The binding site on the bacterial phosphohistidine phosphatase SixA posed a problem of mixed chemistry. Arginines, acidic residues and serines, which need polar partners when shielded from water, shared a surface with prolines, methionine, leucine and aromatic rings, which are favorably buried. An 83-residue minibinder had to accommodate both kinds of group.

The target sequence was: MQLFLMRHGEAGFNAQSDRDRTLTDVGRLHTVLMSNWLARSVSDFDLVLVSPYLRAQQTWQELSQHFSEPRKWLVADDLVPSGDPANVAALILAYAELYKADKVLVISHMPLLGYLVSELVAGVEPPLFATSGITLIDKHAEQASLMWQHAPHSIS

The starting binder was: MSEELRKRVEKVIEKVLELKNSYDGEKLMEEQKKQMSGLDSKEIQEFERELFKLGKSLGIKEEKLPSAISDEDLELIKKNKKK

Predicted starting complex, target first:
């Protein structure tokens, strides 16, 4: 299974709450850059899990225009910034099994994403994610490896 | 968590409580940047985790807590970090 963990794009602060913050123009542009880059090697996702936060939903809306429709996509309430990494890891694996998903995209937030990488990959300290940044984890049975981590500035 | 890191988390929470009736995301981001200055990547992760834990224990709705660090903030934090 290939697990793509993505942080939402850059978001503004002109909102009534953190949950309602929306992508900036830069956040949209960075998401397009990452999507075009990823589309060179990935044609579609089998499963997409997205945070209920508006900026994550907008990141998915922007990214989805660059890929074929996934077999399944869901809003998952556990993908919030304070989500429990162990519960989220278990949820991702359970959904991947249920839908027989080989390529899974998760769009979420820091700090959850950093801790999620450490939960999935033994001995790895929680990495930082840039906005619109993507980490690929390759998981086979009980083994997982951090394959790469890229951000808008690292893909040129 | 170090006592210094705990005090920094508390400063951001105090700002959230100060702003609760008129959300001012720019002032809140400024306080978060100030308190995260000089932290390494592990300390940044711990700061954000403890911020949400403390906020929840005080009854602050998660949607009122700052949950994102901009790329500019991350670069400033990295530049101020001791090597």
């Amino acid at each position: 299974m290939q697990l793509f963990l993505m942080r939402h794009g850059e978001a503004g602060f002109n909102a009534q709450s953190d949950r309602d913050r929306t992508l900036t123009d830069v956040g949209r542009l960075h998401t397009v850059l990452m999507s075009n880059w990823l589309a060179r090697s990935v044609s579609d996702f089998d499963l997409v899990l997205v945070s209920p936060y508006l900026r994550a939903q907008q990141t998915w809306q922007e990214l989805s225009q660059h890929f074929s429709e996934p077999r399944k996509w869901l809003v998952a309430d556990d993908l919030v910034p304070s989500g429990d990494p162990a519960n989220v890891a278990a949820l991702i694996l359970a959904y991947a099994e249920l839908y027989k998903a080989d390529k899974v995209l998760v769009i979420s937030h820091m700090p959850l994403l950093g801790y999620l990488v450490s939960e999935l990959v033994a001995g790895v300290e929680p990495p930082l994610f840039a906005t619109s940044g993507i980490t690929l984890i390759d998981k086979h049975a009980e083994q997982a490896s951090l394959m790469w981590q890229h951000a808008p500035h690292s893909i040129s | 968590m170090s006592e210094e890191l705990r005090k920094r988390v508390e400063k951001v929470i105090e700002k959230v409580l100060e702003l609760k009736n008129s959300y001012d995301g720019e002032k809140l981001m400024e306080e978060q940047k100030k308190q995260m200055s000089g932290l390494d990547s592990k300390e940044i992760q711990e700061f954000e985790r403890e911020l949400f834990k403390l906020g929840k224990s005080l009854g602050i709705k998660e949607e009122k807590l700052p949950s994102a660090i901009s790329d500019e903030d991350l670069e400033l934090i990295k530049k101020n970090k001791k090597k």

All structures and binding outcomes described here were computational estimates, and none was measured. Initially, binder helix 3 lay across target Pro111, Tyr115 and Leu128, helix 2 met Phe13, and the loop leading into helix 4 ran past Ser82, Asp18, Arg55 and Arg7. A script chose the replacements. Each candidate was made from, and compared with, the best design so far, termed the reference.

Gln45Leu, in helix 3, raised the predicted affinity. The glutamine had rested against target Tyr115 and Pro126 and hydrogen-bonded to the Pro127 backbone. Leucine gave up that bond, kept the packing and its own backbone bond to Tyr115, and also reached Met110, Pro111 and Leu128. Filling this hydrophobic patch probably outweighed the lost polar contact. The candidate became the reference.

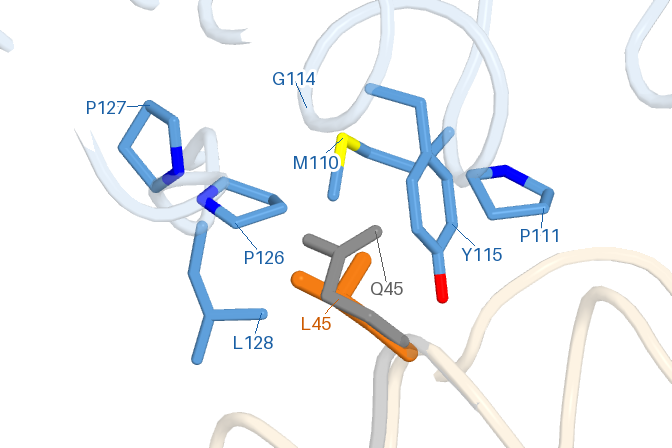
Gln45Leu among target Met110, Pro111, Tyr115, Pro126 and Leu128, with the old side chain gray, the new one orange and target residues blue. In every panel, a dashed line is a polar contact in that particular model; only those that persist from model to model count as bonds in the text.

The binder bearing Pro66Val was predicted to perform much like the reference. This loop proline had no consistent target contact, whereas valine touched Phe13. Binder Tyr23 also gained contacts with target Ala15 and Asp18, and binder Glu62 with Val80. The additions brought no evident benefit, and the replacement was not kept.

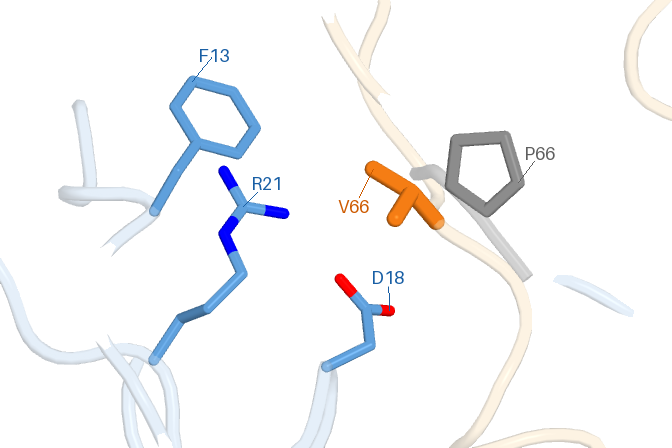
Pro66Val with target Phe13, Asp18 and Arg21.

The Glu62Phe candidate was modelled as a far worse binder than the reference. The loop glutamate had hydrogen-bonded to the side chain and backbone of target Ser82, which a phenyl ring cannot do in its place. No reliable bound arrangement emerged, so the loss of this polar anchor remained an inferred cause.

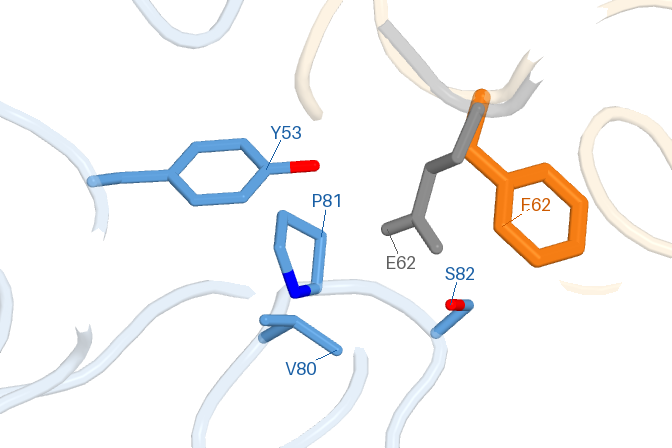
Glu62Phe with target Tyr53, Val80, Pro81 and Ser82.

Introducing Ser41His+Arg49Lys produced no appreciable shift in predicted binding. On helix 3, histidine lay against target Leu128 as serine had, and lysine took over the arginine's packing on Tyr115 while conserving its charge. The unchanged partners fitted the neutral result, and the reference stood.

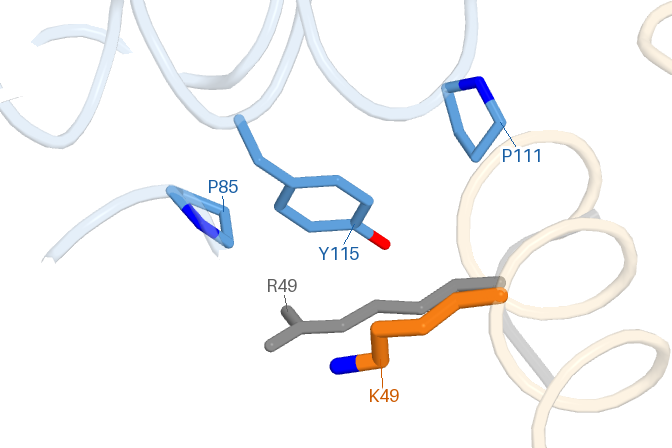
Arg49Lys with target Pro85, Pro111 and Tyr115.

Ile69Pro was a computed gain for binding. Either residue hydrogen-bonded to target Arg7 through its backbone, but with proline the backbone of neighboring binder Ala68 did so too. Elsewhere, binder Ile44 gained packing on target Leu128, while binder Leu74 lost it and Asp71 stopped packing on Thr131. Proline's ring restricts backbone rotation and may have held the loop in a shape suited to Arg7. This candidate, which retained Leu45, became the reference.

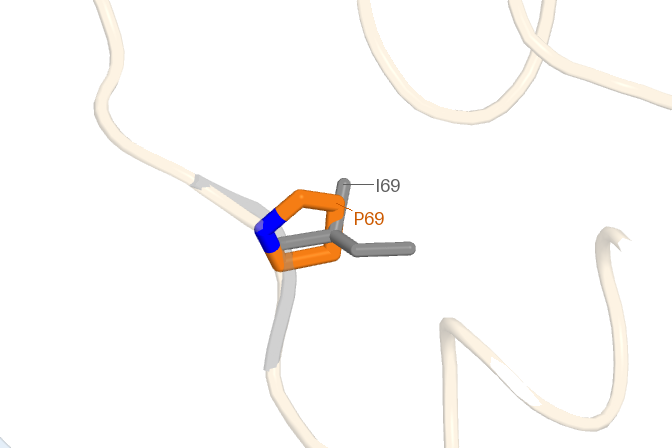
Ile69Pro, with no target residue near enough to be drawn.

Following Glu46Asp, the binder was expected to bind about as strongly as before. The backbone at this helix 3 position remained bonded to target Tyr115, and the shorter acid added a side-chain hydrogen bond to the same tyrosine. Such a bond may earn little when it merely replaces one to water. Glu46 was retained.

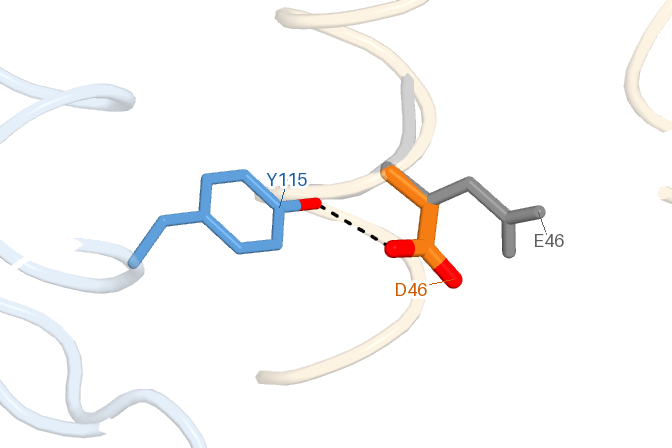
Glu46Asp beside target Tyr115.

Tyr23Phe sharply lowered the predicted affinity. This loop tyrosine had lain along target Gln16, Ser17 and Asp18, and the candidate could not be placed on the target with confidence. Because only a hydroxyl was removed, that group probably mattered either beside this polar stretch or within the binder's own fold; the contacts did not settle which.

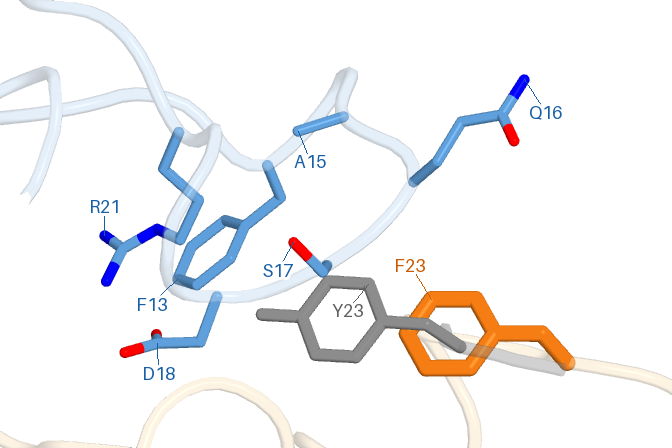
Tyr23Phe, superimposed on the earlier design's pose, with target Phe13, Gln16, Ser17 and Asp18.

The binder bearing Glu26Met+Ile44Phe fell far short of the reference in the predictions. Methionine in helix 2 preserved the contact with target Phe13, and phenylalanine in helix 3 touched Met110 as well as Leu128, but binder Ala68 lost its backbone bond to Arg7. The larger ring may have displaced the loop, although neither replacement was examined alone.

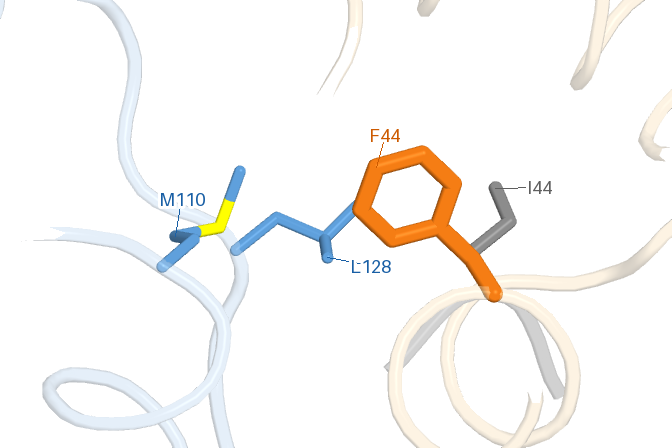
Ile44Phe with target Met110 and Leu128.

Against SixA, the Ala68Arg candidate was predicted to be a much poorer binder than the reference. The loop alanine had touched target Met110 while offering its backbone to Arg7. Arginine still reached Met110 but brought a positive charge close to Arg7, and the backbone bonds from binder positions 68 and 69 disappeared, as did some helix 3 contacts. Repulsion and crowding were both plausible causes.

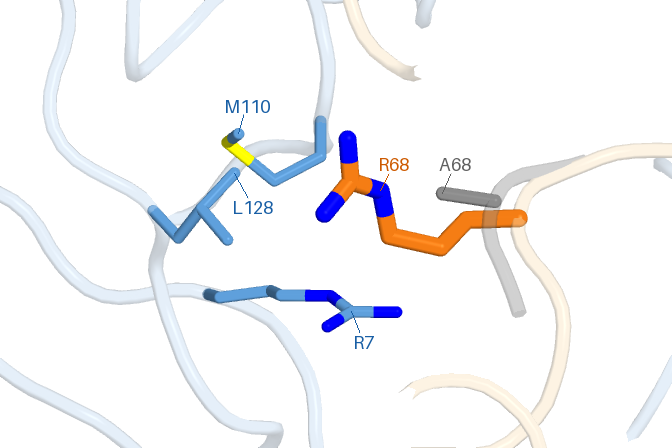
Ala68Arg with target Arg7, Met110 and Leu128.

Introducing Met29Gln+Leu74Lys brought a steep decline in computed binding. Glutamine in helix 2 still met target Phe13. In helix 4, a leucine that had only grazed Arg7, Met110 and Leu128 gave way to a lysine forming a salt bridge with target Glu10. Meanwhile, binder Glu26 and Ile44 lost their packing on Phe13 and Leu128, respectively. The new ion pair apparently did not compensate, though the loss could not be assigned to either replacement.

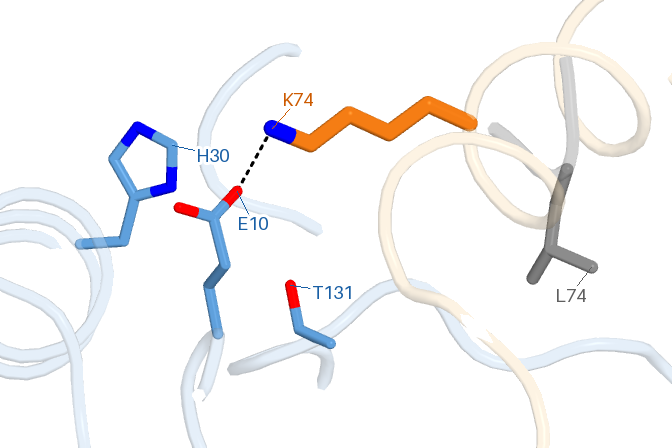
Leu74Lys, with the old binder superimposed on the new pose, near target Glu10, His30 and Thr131.

Ala68Gln+Pro69Ile was a large predicted loss for binding. Both loop positions surrendered their backbone bonds to target Arg7, and glutamine merely brushed nearby residues without reproducing alanine's packing on Met110. Binder Ser67 and Asp71 gained packing on Pro81 and Thr131, respectively, but binder Ile44 left Leu128. Isoleucine had already compared poorly with proline here, so the glutamine's share was uncertain.

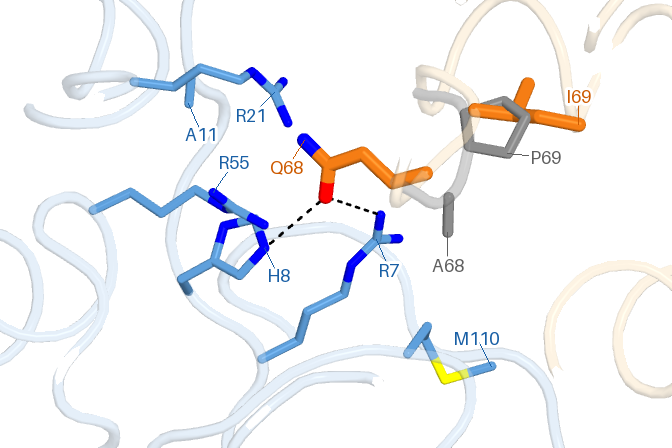
Ala68Gln+Pro69Ile with target Arg7, His8, Ala11, Arg21, Arg55 and Met110.

Following Glu48Asp, the binder was predicted to bind far more weakly. Both acids touched target Pro111 from helix 3, yet with aspartate the backbone bond from binder Ala68 to Arg7 was lost. Aspartate is shorter and less favorable in helices, which might have altered how the binder sat. The local contact alone did not explain so large an effect.

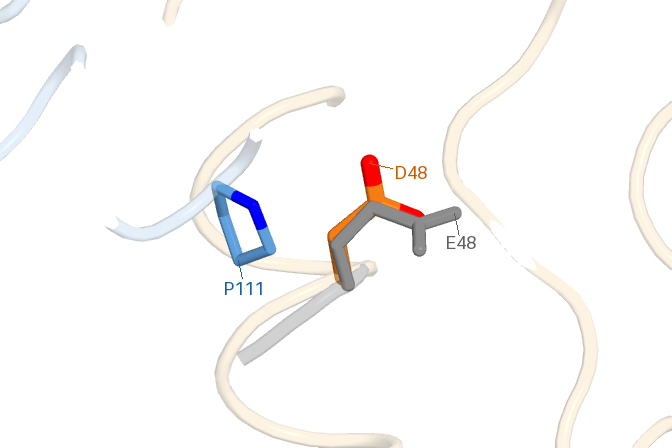
Glu48Asp beside target Pro111.

Asp71Tyr+Lys78Leu, both in helix 4, raised the computed affinity. The aspartate had packed against target Ala130 and bonded to the Thr131 backbone. Tyrosine kept Ala130, reached His153 and bonded to Thr131 through its own backbone. Leucine at 78 made only glancing contact with target Leu128, where lysine had packed, and binder Leu74 settled against Met110. The broader aromatic surface may have helped, but the replacements were not separated. Both entered the reference.

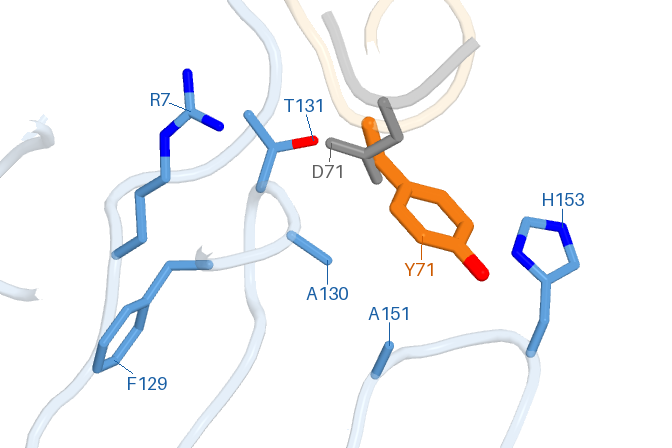
Asp71Tyr with target Phe129, Ala130, Thr131, Ala151 and His153.

The binder bearing Glu62Arg was predicted to underperform the reference. By this stage the glutamate hydrogen-bonded to target Tyr53 as well as to the side chain and backbone of Ser82. Arginine kept only the bond to the serine side chain, and binder Ser67 lost its bond to Arg21. Together with the phenylalanine result, this suggested a need for a hydrogen-bond acceptor at position 62.

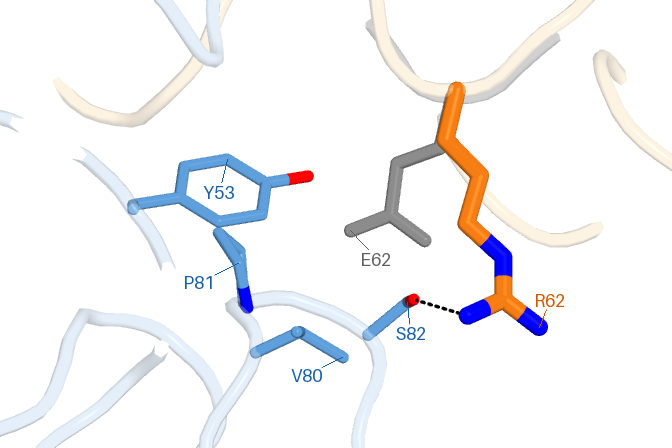
Glu62Arg with target Tyr53, Val80, Pro81 and Ser82.

The Glu26Phe+Phe52Glu candidate was modelled as a far worse binder than the reference. Binder Glu26 had touched target Phe13, while Phe52 in helix 3 had covered Pro81, Ser82 and Pro111. Placing a carboxylate against those prolines was a likely penalty, but no dependable complex was obtained, and a contribution from position 26 could not be excluded.

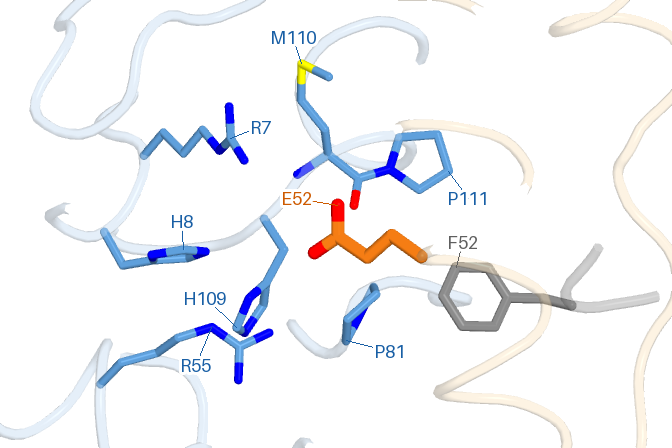
Phe52Glu, superimposed on the earlier design's pose, with target Arg55, Pro81, Met110 and Pro111.

Introducing Pro69Val caused a large decline in predicted binding. Valine preserved the backbone bond to target Arg7, but binder Ser67 lost its bonds to Asp18 and Arg55, and Ile44 its packing on Leu128. New contacts from binder Arg49 to Pro85 and Leu74 to Leu128 did not make up the difference. Proline's value thus seemed to lie in shaping the surrounding loop.

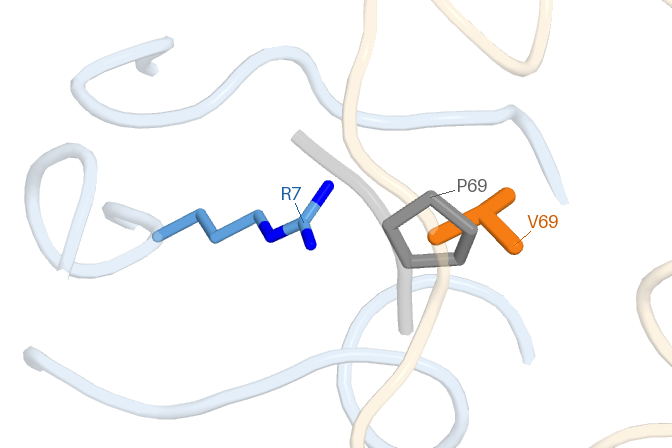
Pro69Val beside target Arg7.

Pro69Glu was a heavy loss for modelled binding. Glutamate touched target Phe13 and formed a salt bridge with Arg21, but it also approached the like-charged Asp18, and the backbone bond to Arg7 vanished. Binder Ile44, Ala68 and Tyr71 lost contacts with Leu128, Met110 and Thr131, respectively. Repulsion may have added to the cost of freeing the loop.

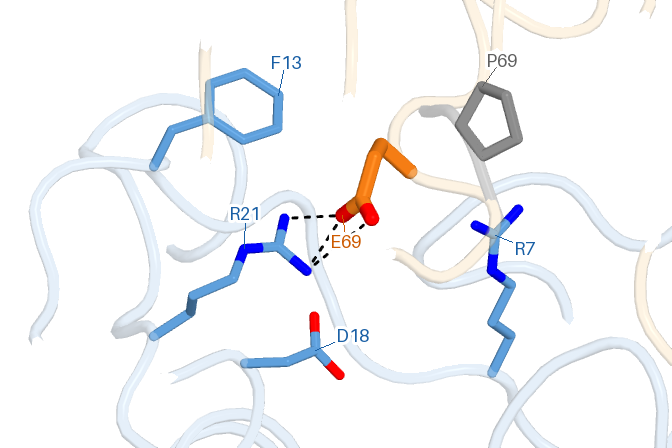
Pro69Glu with target Arg7, Phe13, Asp18 and Arg21.

Following Leu65Phe, the binder was expected to bind more weakly. Either side chain scarcely reached target Asp18, yet nearby binder Ser67 lost its hydrogen bonds to Asp18 and Arg55. The effect was probably indirect, with the bulkier ring altering the loop that presented the serine.

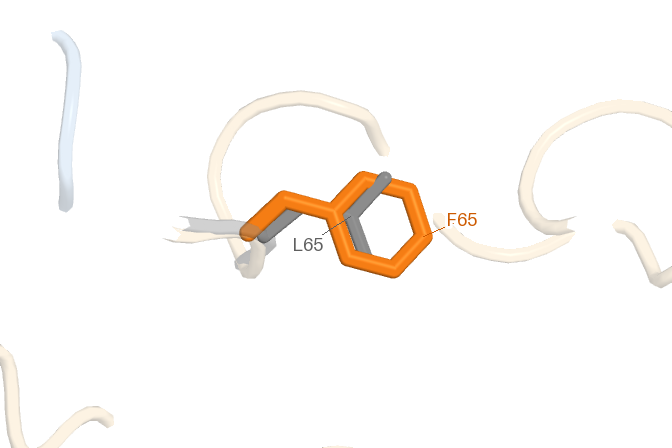
Leu65Phe, with no target residue within drawing distance.

Leu45Arg greatly lowered the predicted affinity. Arginine lay against target Met110, Tyr115, Pro126 and Leu128 and bonded to the Pro126 backbone, but it lacked leucine's contact with Pro111 and backbone bond to Tyr115. Binder Ile44, Tyr71 and Leu74 also lost contacts. As with glutamine, a polar tip appeared less suited to this hydrophobic patch, even when it found a partner.

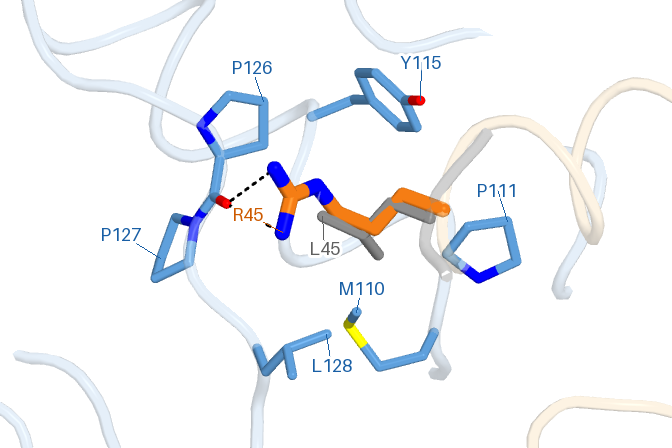
Leu45Arg among target Met110, Pro111, Tyr115, Pro126 and Leu128.

The best design overall carried Gln45Leu+Ile69Pro+Asp71Tyr+Lys78Leu. It was predicted to bind far better than the starting binder, and its interface was modelled with confidence.

Its sequence was: MSEELRKRVEKVIEKVLELKNSYDGEKLMEEQKKQMSGLDSKEILEFERELFKLGKSLGIKEEKLPSAPSYEDLELILKNKKK

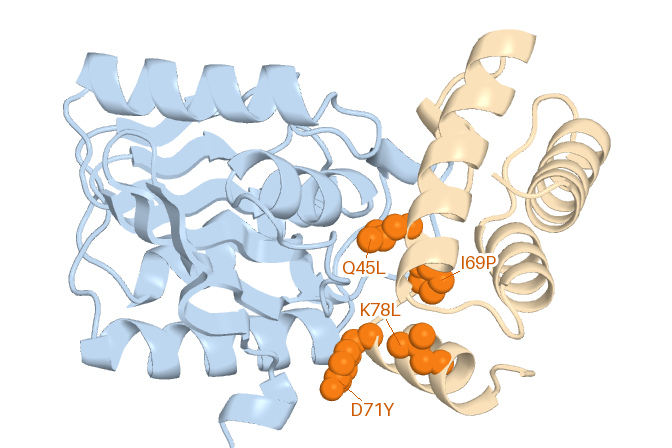
The final complex, with the target pale blue, the binder pale orange and side chains that differ from the start shown as orange spheres.

The predictions favored a binder that combined hydrophobic packing from helix 3 with a well-ordered polar loop. On the helix, this meant leucine at 45 against target Pro111, Tyr115, Pro126 and Leu128, and glutamate rather than aspartate at 48. Binder Ile44 and Phe52 completed that surface, although each was varied only alongside another position. In the loop, the preferred residues were an acceptor, Glu62, for target Tyr53 and Ser82, and a small Ala68 and rigid Pro69 presenting their backbone to Arg7. Binder Ser67 bonded to Asp18, Arg21 and Arg55, apparently supported by Leu65. Elsewhere, tyrosine was favored at binder position 23, beside target Gln16 through Asp18, and Tyr71 and Leu78 were favored as a pair, with the ring against Ala130 and His153.

The predictions argued against polar or charged side chains at binder position 45, a bulky positive residue next to target Arg7, extra bulk at 65, and removal of the Tyr23 hydroxyl, the Glu62 carboxylate or the Pro69 ring. A new salt bridge or added packing was not enough in itself, and candidates that disturbed the loop's hydrogen bonds to the target arginines were consistently predicted to bind more weakly.